# Nanobody substitutions against a Clostridium Lar family protein

The target is a Lar family restriction alleviation protein from Clostridium.

Target sequence: MIWIECIKSIASTGKAGKCPYCGNINTDYAHVKVDNENGYLDVWCNECKKMGHISRVRINKEIKNVINLDEVHKVIPKYEITY

Starting nanobody, numbered sequentially: QVQLVESGGGLVQAGDSLRLSCAASGRIFSNLIVAWFRQAPGKEREFVAAISWGGGSTYYADSVRGRFTISKDNAKNTVNLRMNSLKSEDTAIYYCAAAYDIGINESDLEAFIDYWGQGTQVTVSS

The two are predicted to dock like this:
């Protein structure tokens, strides 16, 4: 998966890292809660309009930037999903 | 930086038990997940078990569930893998590994590992 290093930055810095395609730091992420314990993680580049998606991610109370499914349309752009 | 040193490997017979230990040193954060991976000759490295450092939640590969137990000792900064009912199929180099935990499921975890130990050999003879 090409987004791995961009995603790893979340845990160490609180921010998504450089876009794997263009190197730009204009990136964002969100954890989306699907049920009490599980969801998914989206990460994206606003320059390239590309995004990464990781399914079946565990959501605990220490995970930051968590949104509910009904908020997705306001927060997460509809960019091209890449792997 | 986190450093991981495995110990406890060896030669045992099928049906025996063995306890692996992973000593963690350096800058230990509550947001680490510590895992054991193993690699048999000619096979790809595979997930065995993991434990969340902060929450203590545990995860197991299906092939070891019910036989292996992962645990942590916060006072000693160690993670242990108790392996019961060993089979010849469990023969492998066992690696201790750690990542910053952002909820990544065990099936994807290997690609997110930040720190690897050097490994300890476990050989199960019949």
């Amino acid at each position: 998966m090409i987004w791995i290093e961009c995603i790893k930055s979340i845990a160490s810095t609180g921010k998504a890292g450089k876009c794997p395609y263009c190197g730009n730091i204009n990136t964002d992420y969100a954890h989306v809660k699907v049920d009490n314990e599980n969801g998914y993680l989206d990460v994206w580049c606003n320059e390239c309009k590309k995004m990464g998606h990781i399914s079946r991610v565990r959501i605990n109370k220490e995970i930051k930037n968590v949104i509910n499914l009904d908020e997705v349309h306001k927060v997460i752009p509809k960019y091209e999903i890449t792997y | 930086q986190v450093q991981l040193v495995e110990s406890g490997g060896g030669l045992v017979q099928a049906g025996d038990s063995l306890r692996l230990s992973c000593a963690a040193s350096g800058r230990i954060f509550s947001n680490l997940i510590v895992a054991w991976f193993r690699q048999a000759p000619g096979k790809e490295r595979e997930f065995v078990a993991a434990i969340s450092w902060g929450g203590g939640s545990t995860y197991y590969a299906d092939s070891v569930r019910g036989r292996f137990t992962i645990s942590k000792d916060n006072a000693k900064n160690t993670v242990n893998l108790r392996m019961n009912s060993l089979k010849s199929e469990d023969t492998a180099i066992y690696y201790c590994a750690a990542a910053y935990d952002i909820g990544i499921n065990e099936s994807d975890l290997e690609a997110f590992i930040d720190y690897w130990g050097q490994g300890t050999q476990v050989t199960v003879s019949s």

All structures and binding outcomes here are computed predictions, not experimental measurements.

## 1. D101T, I104D, F112T, I113L

This mutant is predicted to bind far worse than the starting nanobody, which remains the working design. Originally, CDR3 residue Phe112 packs against target Ile4, Ile7, Lys8 and Ile54, Ile104 also meets Ile54, and the Ile113 backbone hydrogen-bonds to Lys8. Asp101 grazes target Ile63. The mutant adopts a different pose, with no stable contact from any substituted residue. Polar side chains at 104 and 112 plausibly suit this hydrophobic patch poorly.

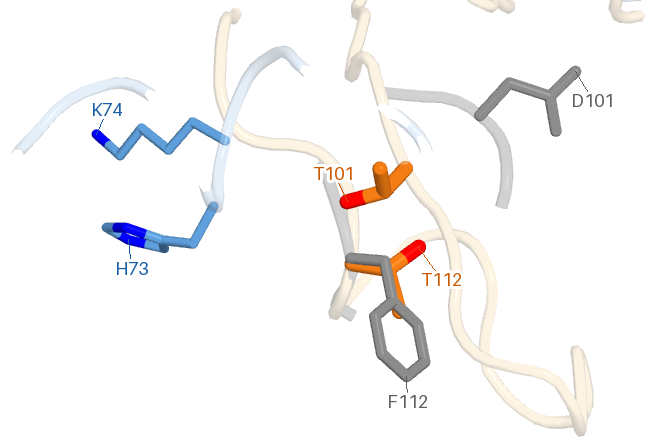
F112T and D101T near target His73 and Lys74, with the old binder overlaid on the new pose (old side chains gray, new orange, target blue). Dashes in these pictures mark polar contacts in a single prediction; the text goes by what most predictions agree on, which may be fewer bonds.

## 2. Y59D, N105D, F112L

The modelled interface is far worse than the working design's, and no reliable pose emerges. The substitutions remove the CDR2 Tyr59 ring from target Arg58, shrink Phe112, and place an acid where Asn105 brushes target Arg56 and Arg58. Their effects cannot be separated.

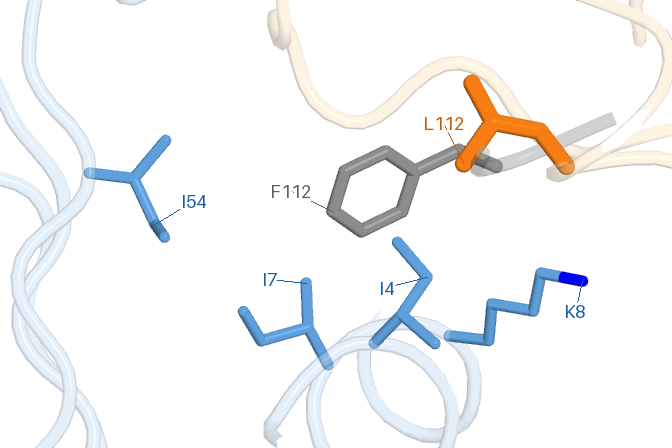
F112L with target Ile4, Ile7, Lys8 and Ile54.

## 3. N31W

N31W brings a loss in predicted affinity. In CDR1, Asn31 lightly touches target Ala11, whereas the bulkier tryptophan finds no lasting contact in this setting. The substitution is not kept.

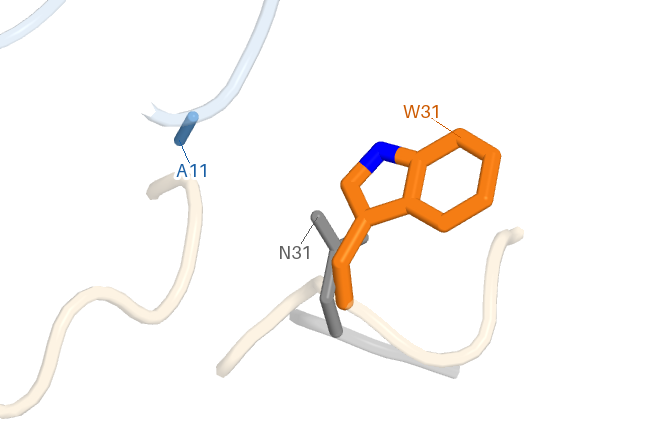
N31W beside target Ala11.

## 4. Y59H

Modelling of Y59H indicates essentially unaltered binding. Histidine packs against target Arg58 as tyrosine does and adds a hydrogen bond to it. Either flat ring can probably lie against the arginine, and the working design retains Tyr59.

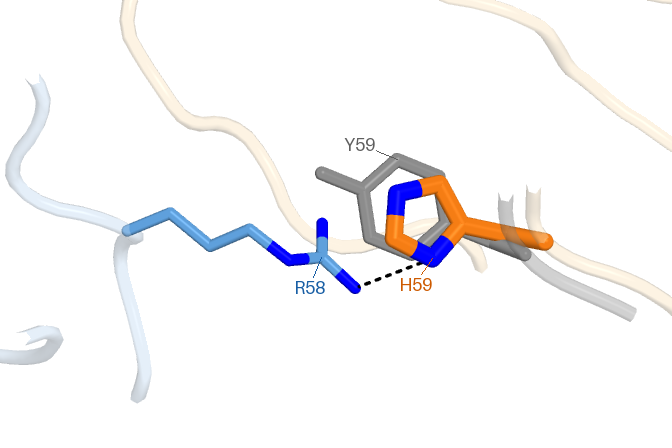
Y59H beside target Arg58.

## 5. Y59F, I102L, I113T

This mutant is predicted to bind about as well as the working design and is not adopted. Phe59 still rests on target Arg58. In CDR3, Leu102 preserves isoleucine's packing on target Ile7 and Ala11 and its backbone hydrogen bond to target His31, while also reaching Ile10. Binder Ile104 gains a backbone hydrogen bond to Arg58, but position 113 loses its bond to Lys8, so gains and losses may cancel.

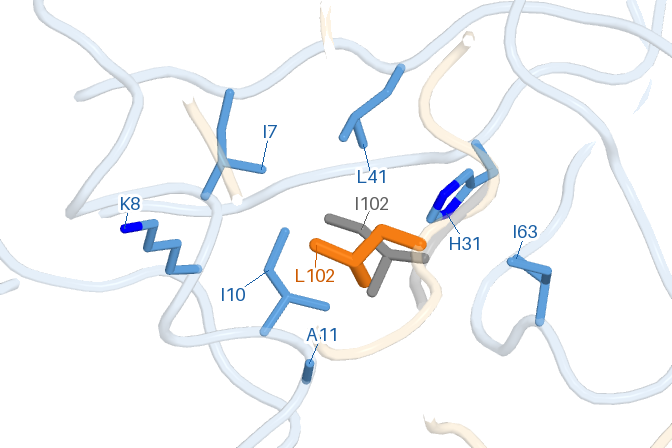
I102L among target residues including Ile7, Ile10, Ala11 and His31.

## 6. G103V, S107D, F112L

The predicted interface is far poorer than the working design's, with no dependable pose. Binder Gly103 normally forms a backbone-to-backbone hydrogen bond with target Arg58, which a branched valine could hinder. Ser107 only skims target Arg56. Phe112 again loses its ring, so the glycine substitution cannot be singled out.

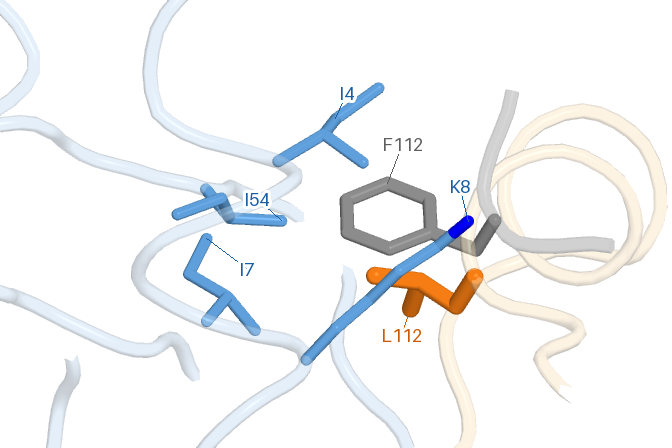
F112L with target Ile4, Ile7, Lys8 and Ile54.

## 7. Y59F, D101S, F112G

These substitutions cause a large loss in expected affinity and leave the pose uncertain. Phe59 is tolerated in mutant 5, and Asp101 has little target contact. The likeliest cause is therefore F112G, which strips away the side chain covering the target's hydrophobic patch.

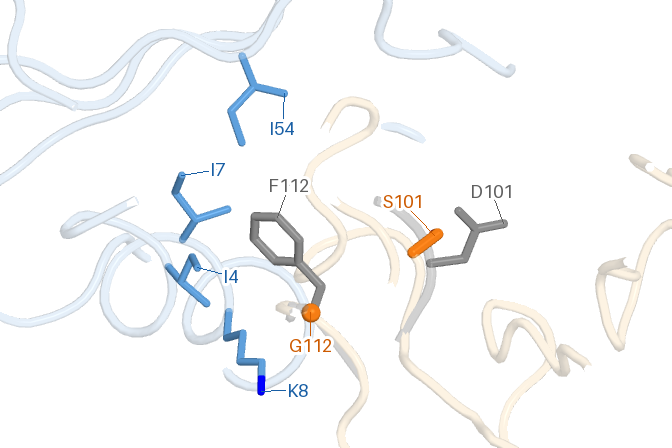
F112G and D101S overlaid on the earlier pose, with target Ile4, Ile7, Lys8 and Ile54.

## 8. D101W, I102G, I113G

Modelling indicates severely impaired binding and no settled pose. Glycine removes the Ile102 side chain from target Ile7 and Ala11, while tryptophan adds bulk next door. Glycines at 102 and 113 may also loosen a loop whose backbone bonds to target His31 and Lys8.

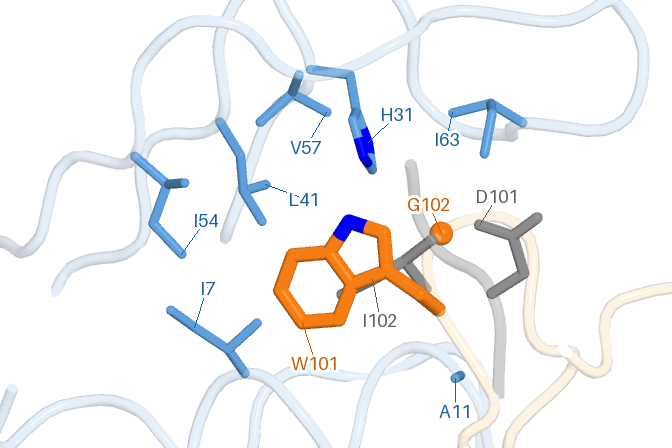
I102G and D101W overlaid on the earlier pose, with target residues including Ile7, Ala11, His31 and Ile63.

## 9. I102L, N105W, E106A

This mutant is predicted to bind better and becomes the working design. Leu102 again extends to target Ile10. Trp105 packs against target Arg58, which asparagine only brushes, while Ala106 gives up glutamate's salt bridge to that arginine. A broad aromatic face may suit Arg58 well enough to offset the lost charge pair, although no substitution is isolated.

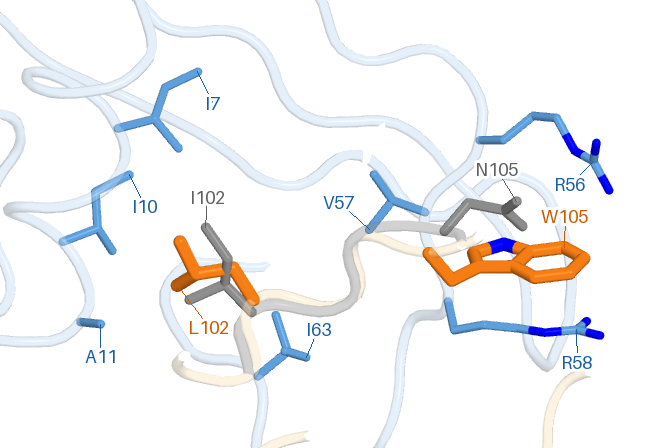
I102L and N105W with target residues including Ile7, Ile10, Ala11 and Arg58.

## 10. L102I, W105D, A111G

The computed interface is far worse than that of the new working design. Ile102 retains only its packing on target Ala11, losing Ile7, Ile10 and the bond to His31. Asp105 leaves target Arg58, Gly111 loosens alanine's contact with Ile4, and Phe112 loses Ile54. New contacts from binder Tyr100 to Ser12 and Ile113 to Lys8 apparently cannot compensate for so much lost packing.

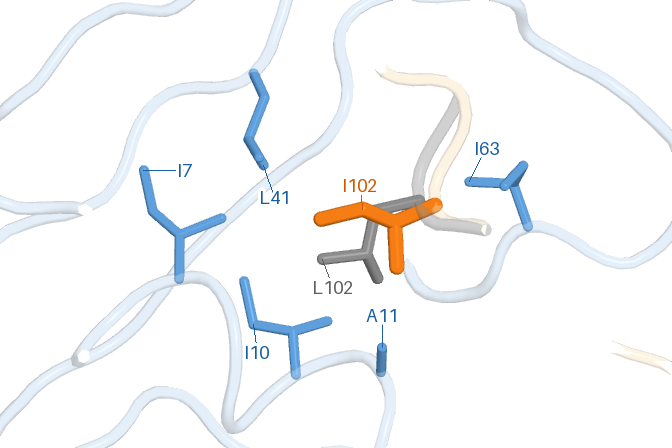
L102I with target residues including Ile7, Ile10 and Ala11.

## 11. Y59D, D101Y, D108S

Predicted affinity falls sharply, despite several added contacts. Asp59 forms a salt bridge with target Arg58, Tyr101 packs on target Asn60 and Ile63, and binder Ile113 bonds to Lys8. However, Ser108 loses aspartate's contact with target Ile54, and binder Ala111 leaves Ile4. These losses, or the missing ring at 59, may outweigh the additions.

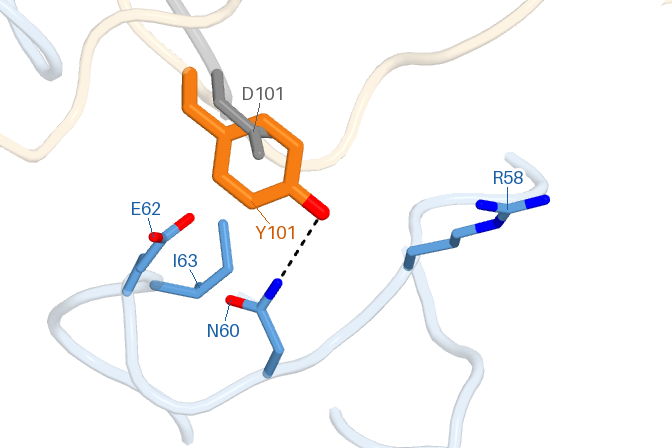
D101Y with target Arg58, Asn60, Glu62 and Ile63.

## 12. N31W

On the current working design, modelling of N31W shows greatly impaired binding. Trp31 now packs on target Ala11 and Ser12, and binder Asp101 forms a salt bridge with Arg58. Yet Leu102 loses its backbone bond to target His31, and Ala111 loses Ile4. In this setting, accommodating tryptophan may displace CDR3.

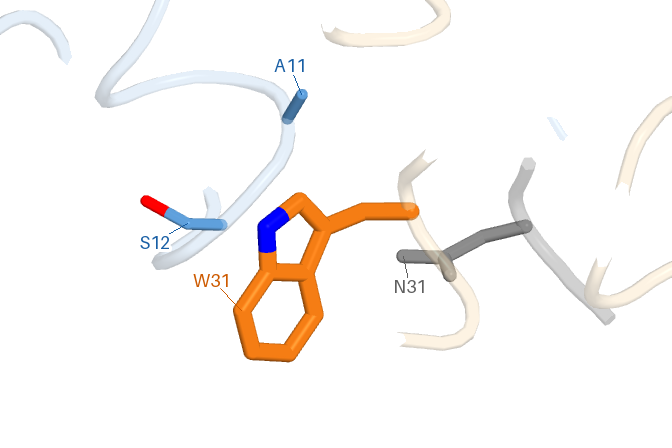
N31W beside target Ala11 and Ser12.

## 13. Y59M

The Y59M mutant is predicted to bind far worse. Methionine still packs on target Arg58, and binder Asp101 gains a salt bridge to it, so the contacts do not explain the drop. The earlier tolerance of histidine and phenylalanine suggests that a ring matters here.

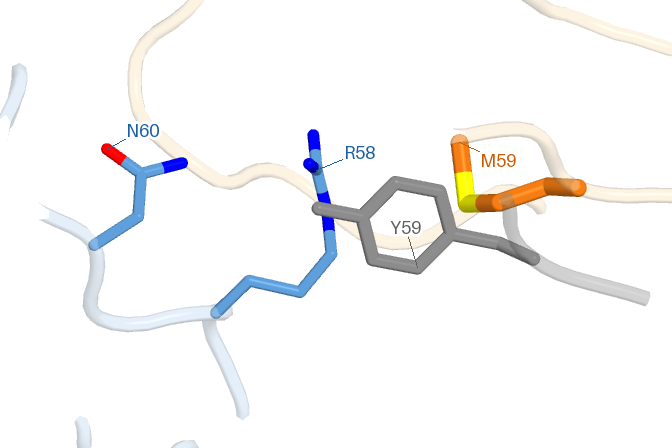
Y59M beside target Arg58 and Asn60.

## 14. N31D, F112Y, D114Q

The predicted interface is far weaker than the working design's and lacks a reliable pose. Tyr112 brings a hydroxyl to the hydrophobic patch, Gln114 cannot reproduce aspartate's salt bridge with target Lys8, and Asp31 puts a charge near target Ala11. Any of these could contribute.

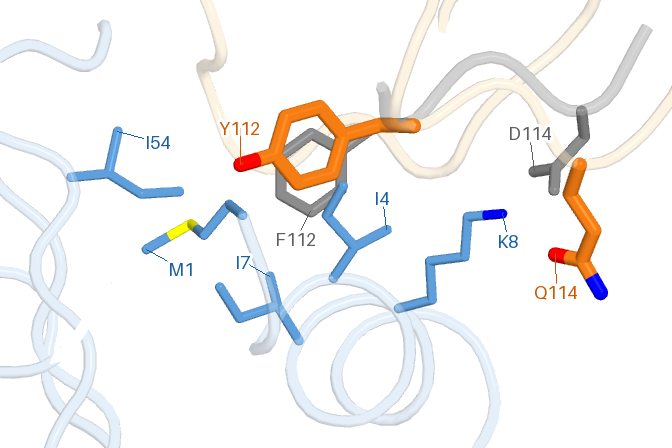
F112Y and D114Q with target residues including Ile4, Ile7, Lys8 and Ile54.

## 15. G55A, Y59F, D108Y, F112Y

This combination gives a large loss in computed affinity, with no convincing pose. In CDR2, alanine adds a methyl where Gly55 grazes target Glu62, and Phe59 conserves the ring. Tyrosines at 108 and 112 enlarge two residues that both contact target Ile54, possibly crowding that surface.

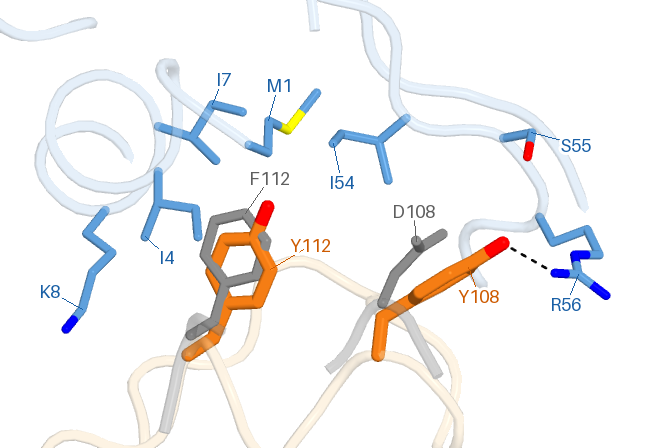
F112Y and D108Y with target residues including Ile4, Lys8, Ile54 and Arg56.

## 16. D101N

Modelling of D101N shows improved binding, and this mutant becomes the working design. Asp101 only brushes target Asn60 and Ile63, whereas Asn101 hydrogen-bonds to target Glu62, as do CDR2 residues Ser52 and Ser57. Replacing the acid with a similarly sized hydrogen-bond donor probably relieves repulsion and lets Glu62 settle against the binder.

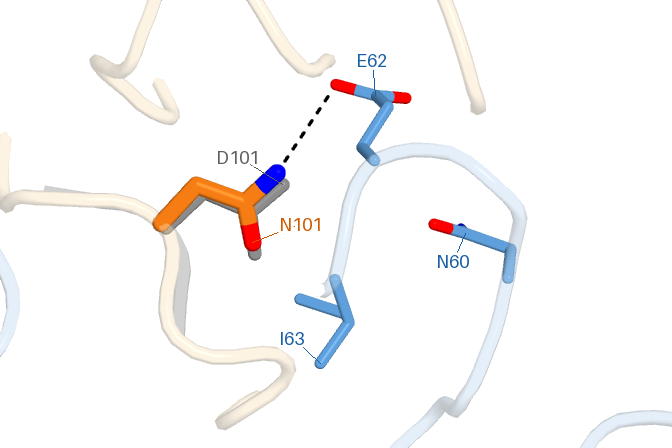
D101N with target Asn60, Glu62 and Ile63.

## 17. N31W, S57H, A99G, A106G

This mutant is predicted to bind better and replaces the working design. His57 keeps serine's hydrogen bond to target Glu62 and adds packing on Asn60 and Glu62. Trp31 packs on target Ala11 and Ser12, this time with Leu102 still bonded to target His31. Binder Tyr100 gains contact with Lys8 and Ile104 with Ile54, although Asp114 approaches the like-charged target Glu5. Positions 99 and 106 have no persistent target contact before or after, but glycines may help CDR3 accommodate Trp31. Individual contributions remain unresolved.

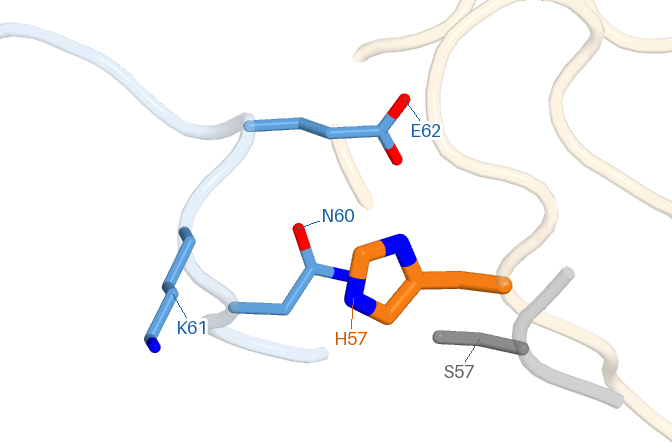
S57H with target Asn60, Lys61 and Glu62.

## Final design and target preferences

Mutant 17 is the best design overall, with a confidently modelled interface and far better predicted binding than the start. It carries N31W, S57H, A99G, D101N, I102L, N105W and E106G.

Final sequence: QVQLVESGGGLVQAGDSLRLSCAASGRIFSWLIVAWFRQAPGKEREFVAAISWGGGHTYYADSVRGRFTISKDNAKNTVNLRMNSLKSEDTAIYYCAAGYNLGIWGSDLEAFIDYWGQGTQVTVSS

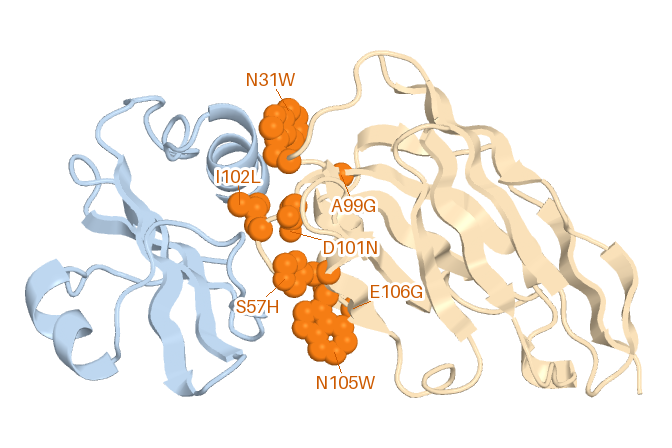
The final complex, with the target pale blue, the binder pale orange and side chains that differ from the start as orange spheres.

The predictions favor hydrophobic coverage of the target's helical face and neighboring Ile54. Binder Phe112 spans Ile4, Ile7, Lys8 and Ile54, supported by Tyr100 and Ile104, while Leu102 covers Ile7, Ile10 and Ala11. Every mutant replacing Phe112 fares far worse, though always with other substitutions present.

At target Arg58, the favored arrangement is aromatic side chains at binder positions 59 and 105, with Gly103 supplying a backbone bond. Target Glu62 favors neutral hydrogen-bond donors such as Asn101, Ser52 and His57, and target Lys8 pairs with Asp114.

The predictions argue against small or polar replacements at the hydrophobic contacts, an acid at 101, losing the ring at 59, and disturbing the backbone bond to target His31. Trp31 is unfavorable in both single substitutions and succeeds only in combination. An added salt bridge to Arg58 does not by itself signal better predicted binding.